Side-chain replacements in a minibinder against a bacterial alpha/beta fold hydrolase

The target was a bacterial alpha/beta fold hydrolase, possibly a single domain of a larger protein.

Target sequence: MTRIFLHGLDSSSKGRKAQYFHLNFAGMLTPDFTGDLENRLTRLREILPESGELIMVGSSFGGLMAAIYALEWPDRLNKLILLAPALNFPGFSAWQGRTSQVPTSLFIGRHDTVTPPGPVVAAAKAAFPTLTVSLLDDDHLLSRSFQQLDWPALLHI

The starting design was an 85-residue minibinder: DQEKRELQDMGQRLLTLASFNFLFMKPLGKDSPEIKAAFKEFKKAHAVAKKEVDKDDYSKDLVIAYNDDANVAFEAFMALVNAAN

Modelled complex:
Amino acid sequence: MTRIFLHGLDSSSKGRKAQYFHLNFAGMLTPDFTGDLENRLTRLREILPESGELIMVGSSFGGLMAAIYALEWPDRLNKLILLAPALNFPGFSAWQGRTSQVPTSLFIGRHDTVTPPGPVVAAAKAAFPTLTVSLLDDDHLLSRSFQQLDWPALLHI
Amino acid sequence: DQEKRELQDMGQRLLTLASFNFLFMKPLGKDSPEIKAAFKEFKKAHAVAKKEVDKDDYSKDLVIAYNDDANVAFEAFMALVNAAN
Repeated sequence: MTRIFLHGLDSSSKGRKAQYFHLNFAGMLTPDFTGDLENRLTRLREILPESGELIMVGSSFGGLMAAIYALEWPDRLNKLILLAPALNFPGFSAWQGRTSQVPTSLFIGRHDTVTPPGPVVAAAKAAFPTLTVSLLDDDHLLSRSFQQLDWPALLHI
Repeated sequence: DQEKRELQDMGQRLLTLASFNFLFMKPLGKDSPEIKAAFKEFKKAHAVAKKEVDKDDYSKDLVIAYNDDANVAFEAFMALVNAAN
């Protein structure tokens, strides 16, 4: 089983969420991503194993990357977990009309003004028919909720 | 420290908003030299606030002042973004 976390646009492997996964789950991948969307997706494809079980967690811009990867390779992921994913930005429009049956858990703050729940949930429902949505009393950072989520259960540990 | 986290989150919200607005400009061909320069000035101001608040012995008053500076730079950046739209 490979587990990987994709950080947001202005974060890194040293960011709060990435460090949480790195410190709490042995062997979970928390790589650095830089550059534009295509650079980050290229790096993602290079670091992932060719086969085996794969759980992907993506936050914000990393959520956009995760959603795109799941639609590009619709049978590759065993589970997709999206934290306030940036599905409202132009990079996702090229993937509209594609679907994946991957079990997907979406977590998004009801007060999120960067990736508002309405459009983002609509985009996720269209792309991922097997979807659970959790609307949290939080904003884009999920600062109240992130560490309270049952990560062992979500990550199948 | 709850207060430290709240001060860090104030800066992070501005950075997230600025970065996503800047990200939107490039695909539309609207990332002019002026918008790029304003975004760079905002990131500099944000980095000053982040450097202070991340210290174990940070000064709350300095963080507030630096976040105010970052907000001024954010507003200047957003004025250019809005004018380009």

The site on the target was built mostly from loops. It offered nonpolar surface at Leu9, Phe61, Ala86, Phe89, Pro90, Val114 and Leu141, along with the charges of Asp10, Arg16 and Asp139. The starting binder met it with its first helix, in which Asp9 and Arg13 formed salt bridges, while Phe20, Leu23 and Phe24 lay against nonpolar groups. All structures here were predicted, and every change in binding was calculated from them rather than measured.

Round 1. The replacements L23M and P27Y, made together in the starting design, sent computed binding sharply up. Binder Leu23 had rested on target Leu9 and Phe61; methionine kept both and also reached Asp36 and Phe89. Binder Pro27 had lacked a steady partner, whereas tyrosine lay against target Phe89, Pro90 and Gly91. Broader packing and the removal of a proline from the helix may both have helped, although binder Phe20 lost touch with target Phe61. The variant became the current lead.

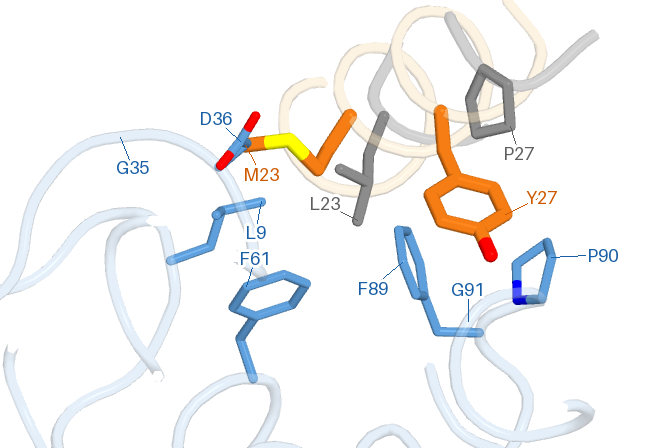
L23M and P27Y beside target Leu9, Phe61, Phe89 and Pro90, with old side chains in gray, new ones in orange and target residues in blue. Throughout, dashed lines are the polar contacts of just the one model drawn; the text follows the consensus of the predictions, so the two can differ.

Round 2. With Y27K, computed binding went far down. The tyrosine had covered target Phe89, Pro90 and Gly91, and the lysine variant could not be placed reliably on the target. A flexible, charged chain was probably a poor substitute for a ring on this nonpolar patch. Tyrosine was retained.

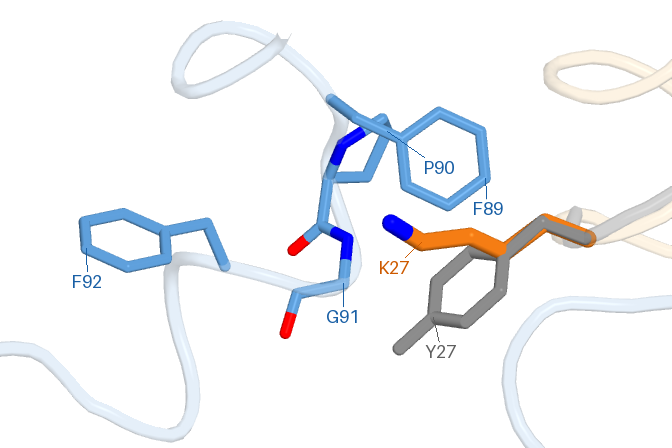
Y27K laid onto the earlier design's pose, near target Phe89, Pro90 and Gly91.

Round 3. Computed binding went up when R5L was combined with L17K. Binder Arg5 had hydrogen-bonded to the backbone of target Ser143, but had also held its positive charge close to target Arg16, which the leucine only grazed. At binder position 17, leucine's packing on target Val114 gave way to light contact between lysine and target Thr113 and Val114. Relief of charge repulsion was a plausible cause, though neither replacement was tested alone. Both entered the current lead.

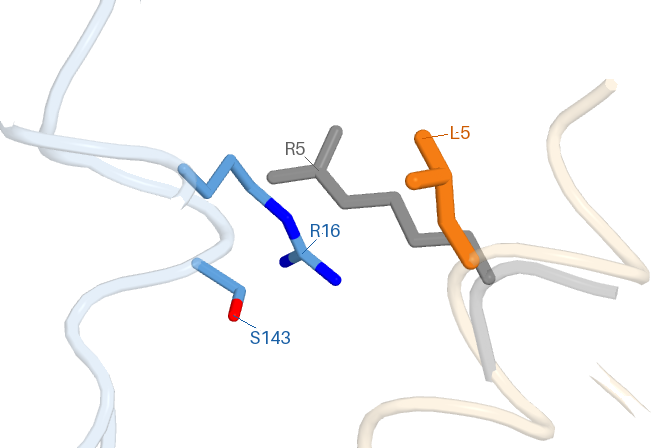
R5L beside target Arg16 and Ser143.

Round 4. The replacement D9Y drove computed binding steeply down. Binder Asp9 had formed a salt bridge with target Arg16, hydrogen-bonded to Ser143 and leaned on Leu141. With tyrosine, no dependable arrangement of the complex emerged. The bulky, neutral ring presumably could not stand in for a small carboxylate matched to these partners, and aspartate stayed.

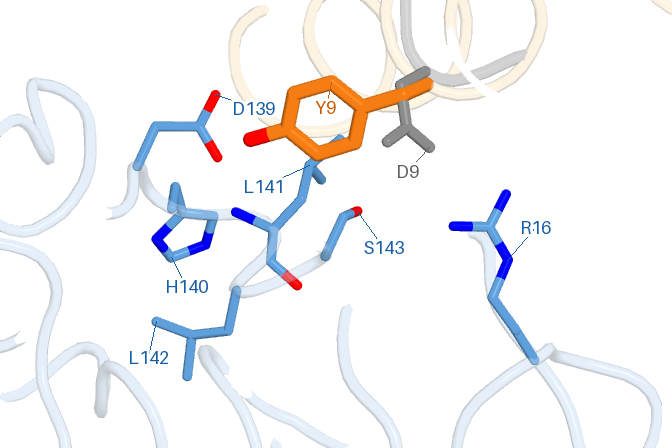
D9Y superimposed on the earlier design's pose, with target Arg16, Leu141 and Ser143.

Round 5. After R13K, computed binding went down by a wide margin. Like the arginine before it, the lysine formed a salt bridge with target Asp139 and lay against Leu141, so the contacts did not explain the loss. Arginine's flat guanidinium group may have paired with the carboxylate in a better geometry. The current lead kept Arg13.

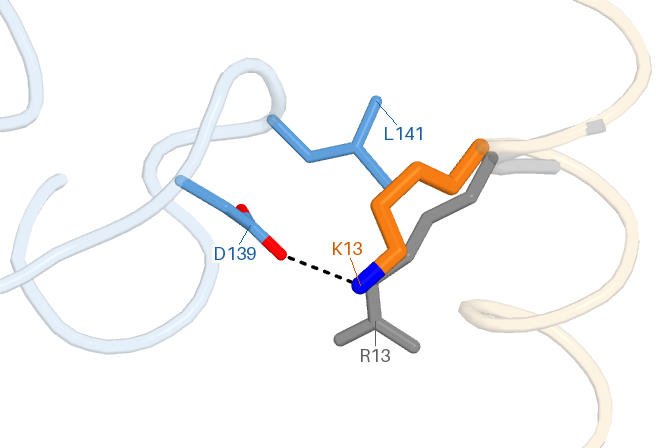
R13K next to target Asp139 and Leu141.

Round 6. Pairing R13N with Y27W brought computed binding down. Binder Asn13 still touched target Leu141, but offered Asp139 a hydrogen bond in place of the salt bridge. Binder Trp27 preserved the contacts with target Phe89, Pro90 and Gly91 and added Leu37. The missing charge pair seemed the likelier cause, but tryptophan's own effect remained unknown. Neither replacement was kept.

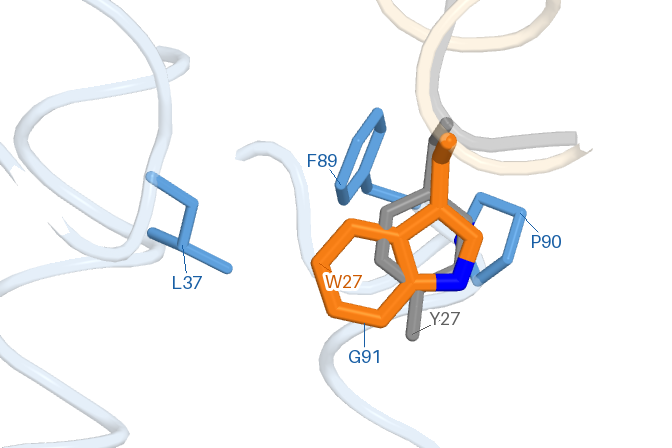
Y27W among target Leu37, Phe89, Pro90 and Gly91.

Round 7. L5D left computed binding essentially unchanged. Leucine and aspartate each merely brushed target Arg16, and the new negative charge formed no salt bridge. Binder position 5 apparently lay too near the edge of the interface for a short acidic side chain to help. Leucine remained there.

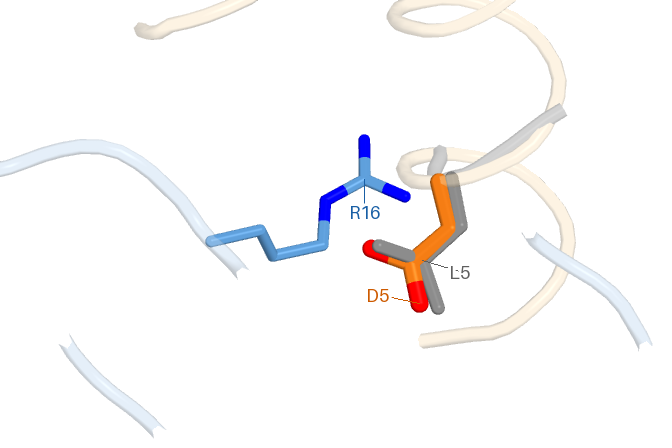
L5D near target Arg16.

Round 8. With L15V and K43L together, computed binding held about level. Valine at binder position 15 rested on target Asp10 as leucine had. Lys43, in the binder's second helix, had formed a salt bridge with the same aspartate, whereas Leu43 made no lasting contact. That bridge therefore appeared dispensable, unless the two replacements offset each other. The current lead stood.

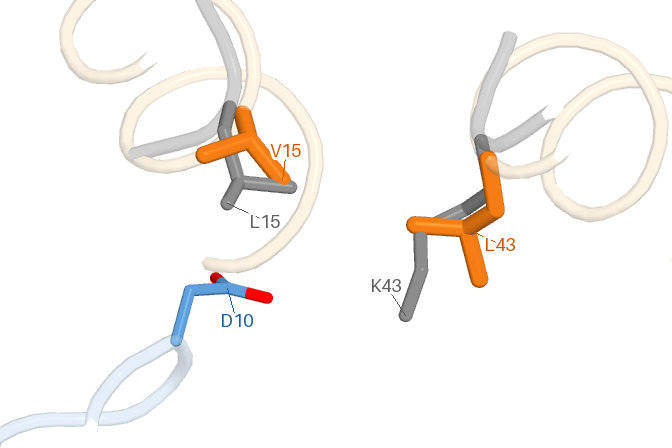
L15V and K43L with target Asp10.

Round 9. Computed binding went down with T16D and M23E. Binder Thr16 had touched target Val114 and His140, and aspartate retained only His140. Binder Glu23 met target Leu9, Phe61 and Phe89 just as methionine had, but brought a charge among them. Either carboxylate could have paid a price for shedding water near nonpolar groups, and both were set aside.

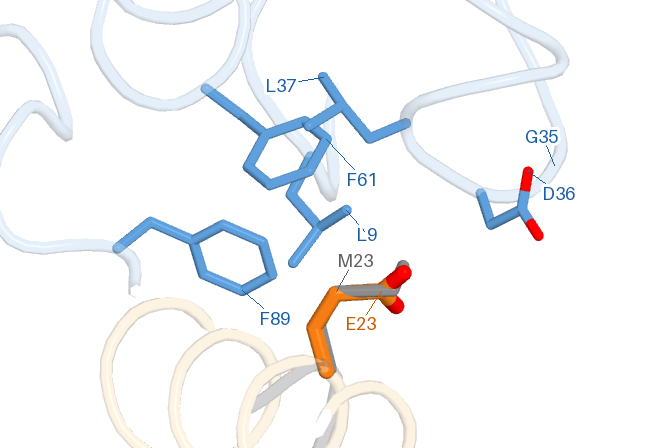
M23E beside target Leu9, Asp36, Phe61 and Phe89.

Round 10. The combination of F20Y and M23V made little difference to computed binding. Binder Tyr20 kept phenylalanine's contacts with target Ala86, Asn88, Phe89 and Val114, reached Leu9, and hydrogen-bonded to Asn88 and the backbone of Phe89. Binder Val23 still met target Leu9, Phe61 and Phe89. The new hydrogen bonds may only have repaid the cost of burying a hydroxyl, or balanced a loss from the smaller valine. The pair was not adopted.

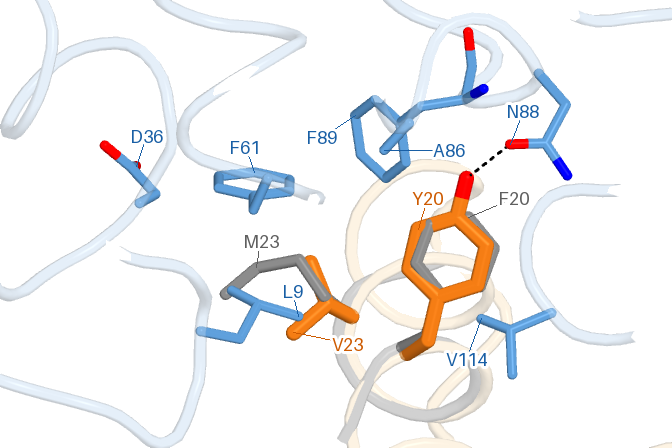
F20Y and M23V among target Leu9, Phe61, Asn88, Phe89 and Val114.

Round 11. When F20V was joined with K43H, computed binding went down sharply. Binder Phe20 had nestled among target Ala86, Asn88, Phe89 and Val114, and binder Lys43 had paired with target Asp10; the variant had no trustworthy predicted placement. Since losing that lysine had been tolerated in round 8, removal of the ring was the more probable cause. Both replacements were dropped.

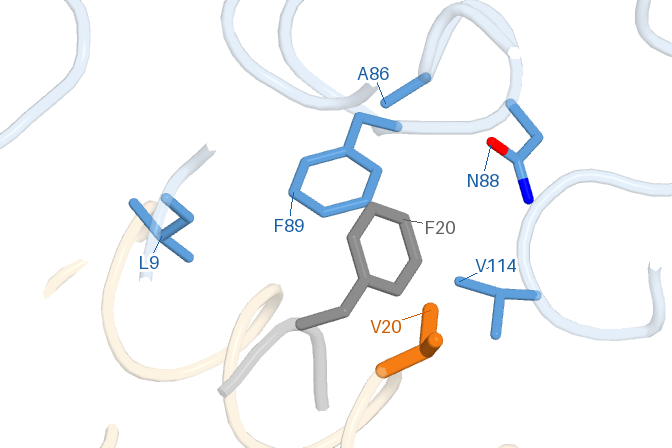
F20V with target Leu9, Ala86, Asn88, Phe89 and Val114.

Round 12. L15P took computed binding a long way down. Leucine had packed against target Asp10, which proline scarcely reached. Nearby, binder Asp9 lost its hydrogen bond to target Ser143, and both it and binder Arg13 came away from target Leu141. Proline lacks a backbone amide hydrogen and probably distorted the helix carrying these residues. Leucine was kept.

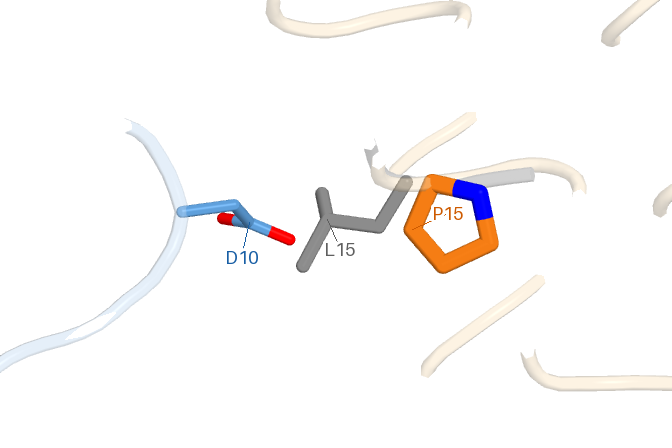
L15P next to target Asp10.

Round 13. Computed binding went far down with M23K. Methionine had sat among target Leu9, Phe61 and Phe89, and the lysine variant yielded no convincing model of the complex. Together with the glutamate of round 9, this suggested that the hydrophobic cluster disfavored a charge of either sign. The current lead retained Met23.

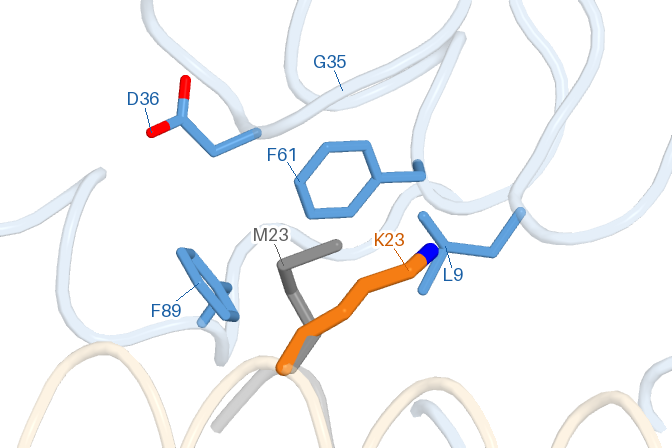
M23K overlaid on the earlier design's pose, near target Leu9, Phe61 and Phe89.

Round 14. The replacement Y27M pushed computed binding steeply down. Methionine touched target Phe89 but gave up tyrosine's contacts with Pro90 and Gly91. Binder Phe20 also exchanged target Phe89 for Leu9, and binder Met23 lost target Phe61. Nonpolar character alone seemed insufficient at position 27, where a broad ring may have steadied the neighboring packing. Tyrosine stayed.

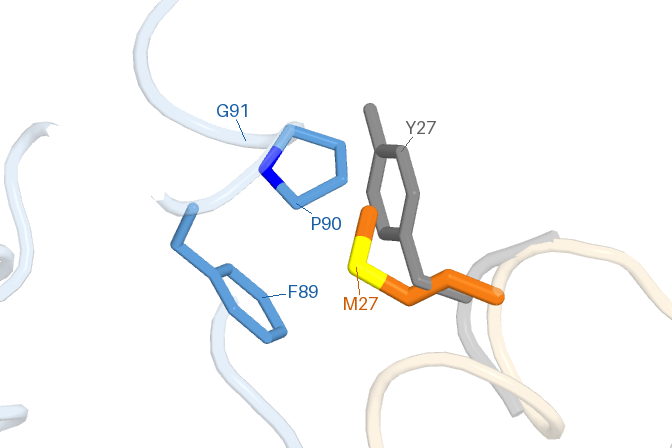
Y27M beside target Phe89, Pro90 and Gly91.

Round 15. With F24S, computed binding went up by a wide margin. In the current lead, binder Phe24 had touched only target Pro90; the much smaller serine met both Phe89 and Pro90, and binder Lys17 gained a hydrogen bond to target Thr113. The phenyl ring may have been too bulky to let the helix settle closely. This variant took over as the current lead.

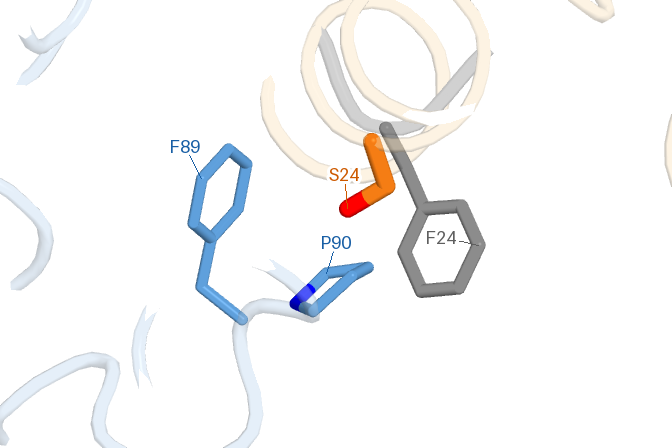
F24S next to target Phe89 and Pro90.

Round 16. S19Y and F20I together sent computed binding far down. Binder Tyr19 lay against target Leu9 and Asp10 without serine's hydrogen bond to the latter, and binder Ile20 only skimmed the hollow that phenylalanine had occupied. Binder Gln12 and Thr16 gained hydrogen bonds to target Asp10, but binder Thr16, Lys17 and Met23 lost their links to target Val114, Thr113 and Phe61, respectively. Crowding at position 19, loose packing at 20, or both may have shifted the helix. Neither was carried forward.

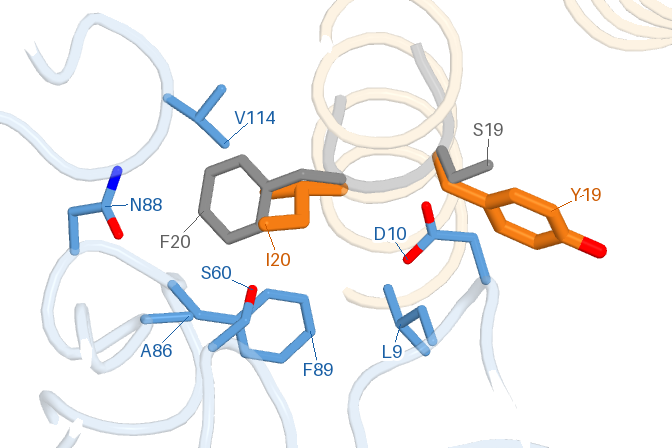
S19Y and F20I among target Leu9, Asp10, Ala86, Phe89 and Val114.

Round 17. After Y27L, computed binding went down heavily. Leucine reached target Phe89 and Pro90 but missed Gly91, and binder Met23 again parted from target Phe61. As in round 14, an aliphatic side chain seemed unable to cover the patch as a flat ring did. The current lead was unchanged.

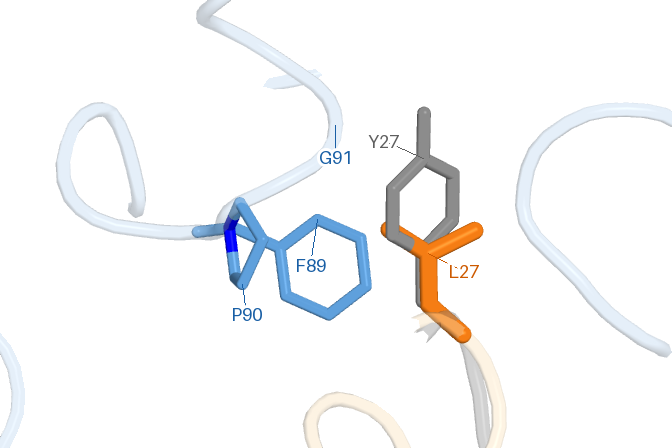
Y27L with target Phe89, Pro90 and Gly91.

Round 18. Combining F20H with Y27S brought computed binding sharply down, and the binder's position on the target became uncertain. Binder Phe20 and Tyr27 had both bordered target Phe89. A more polar ring at one position and a very short side chain at the other probably removed much of the nonpolar packing, though their shares could not be separated. Both were discarded.

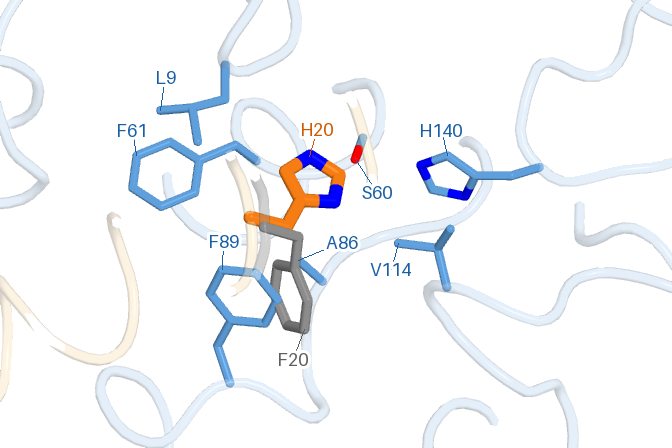
F20H near target Leu9, Phe61, Ala86, Phe89 and Val114.

The best design overall was the lead from round 15, which carried R5L, L17K, L23M, F24S and P27Y. Its computed binding stood far above that of the start, and its interface was predicted with confidence.

Final sequence: DQEKLELQDMGQRLLTKASFNFMSMKYLGKDSPEIKAAFKEFKKAHAVAKKEVDKDDYSKDLVIAYNDDANVAFEAFMALVNAAN

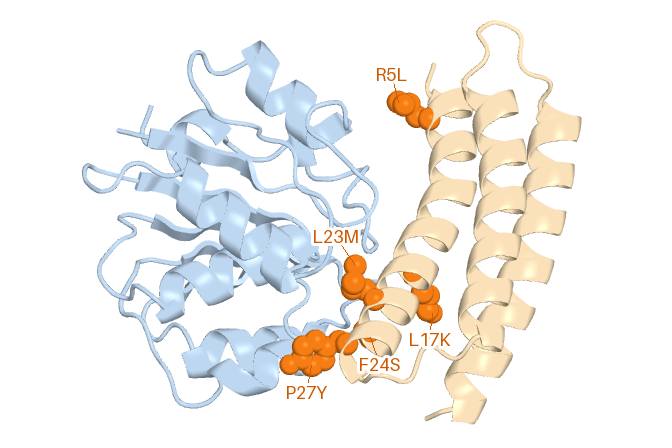
The whole final complex, with the target in pale blue, the binder in pale orange and side chains that differ from the start as orange spheres.

The predictions favored an unbroken first helix with complementary charges toward one end and fitted nonpolar groups toward the other. In the charged region, they preferred binder Asp9 opposite target Arg16 and Ser143, and binder Arg13 opposite target Asp139, where even lysine fell well short. In the middle, binder Thr16 rested on target Val114 and His140, while binder Lys17 and Ser19 hydrogen-bonded to target Thr113 and Asp10, respectively, although none of these binder residues was varied alone.

In the nonpolar region, the predictions favored phenylalanine at binder position 20, with tyrosine tolerated alongside Val23, and an uncharged, hydrophobic side chain at 23 against target Leu9, Phe61 and Phe89. They preferred small serine to phenylalanine at binder position 24, and a broad ring at 27, where tyrosine spanned target Phe89, Pro90 and Gly91. Features associated with weaker predicted binding were proline within the binding helix, charge at binder positions 23 or 27, loss of the ring at 20 or 27, bulk at 24 and, less certainly, a positive charge at 5 beside target Arg16.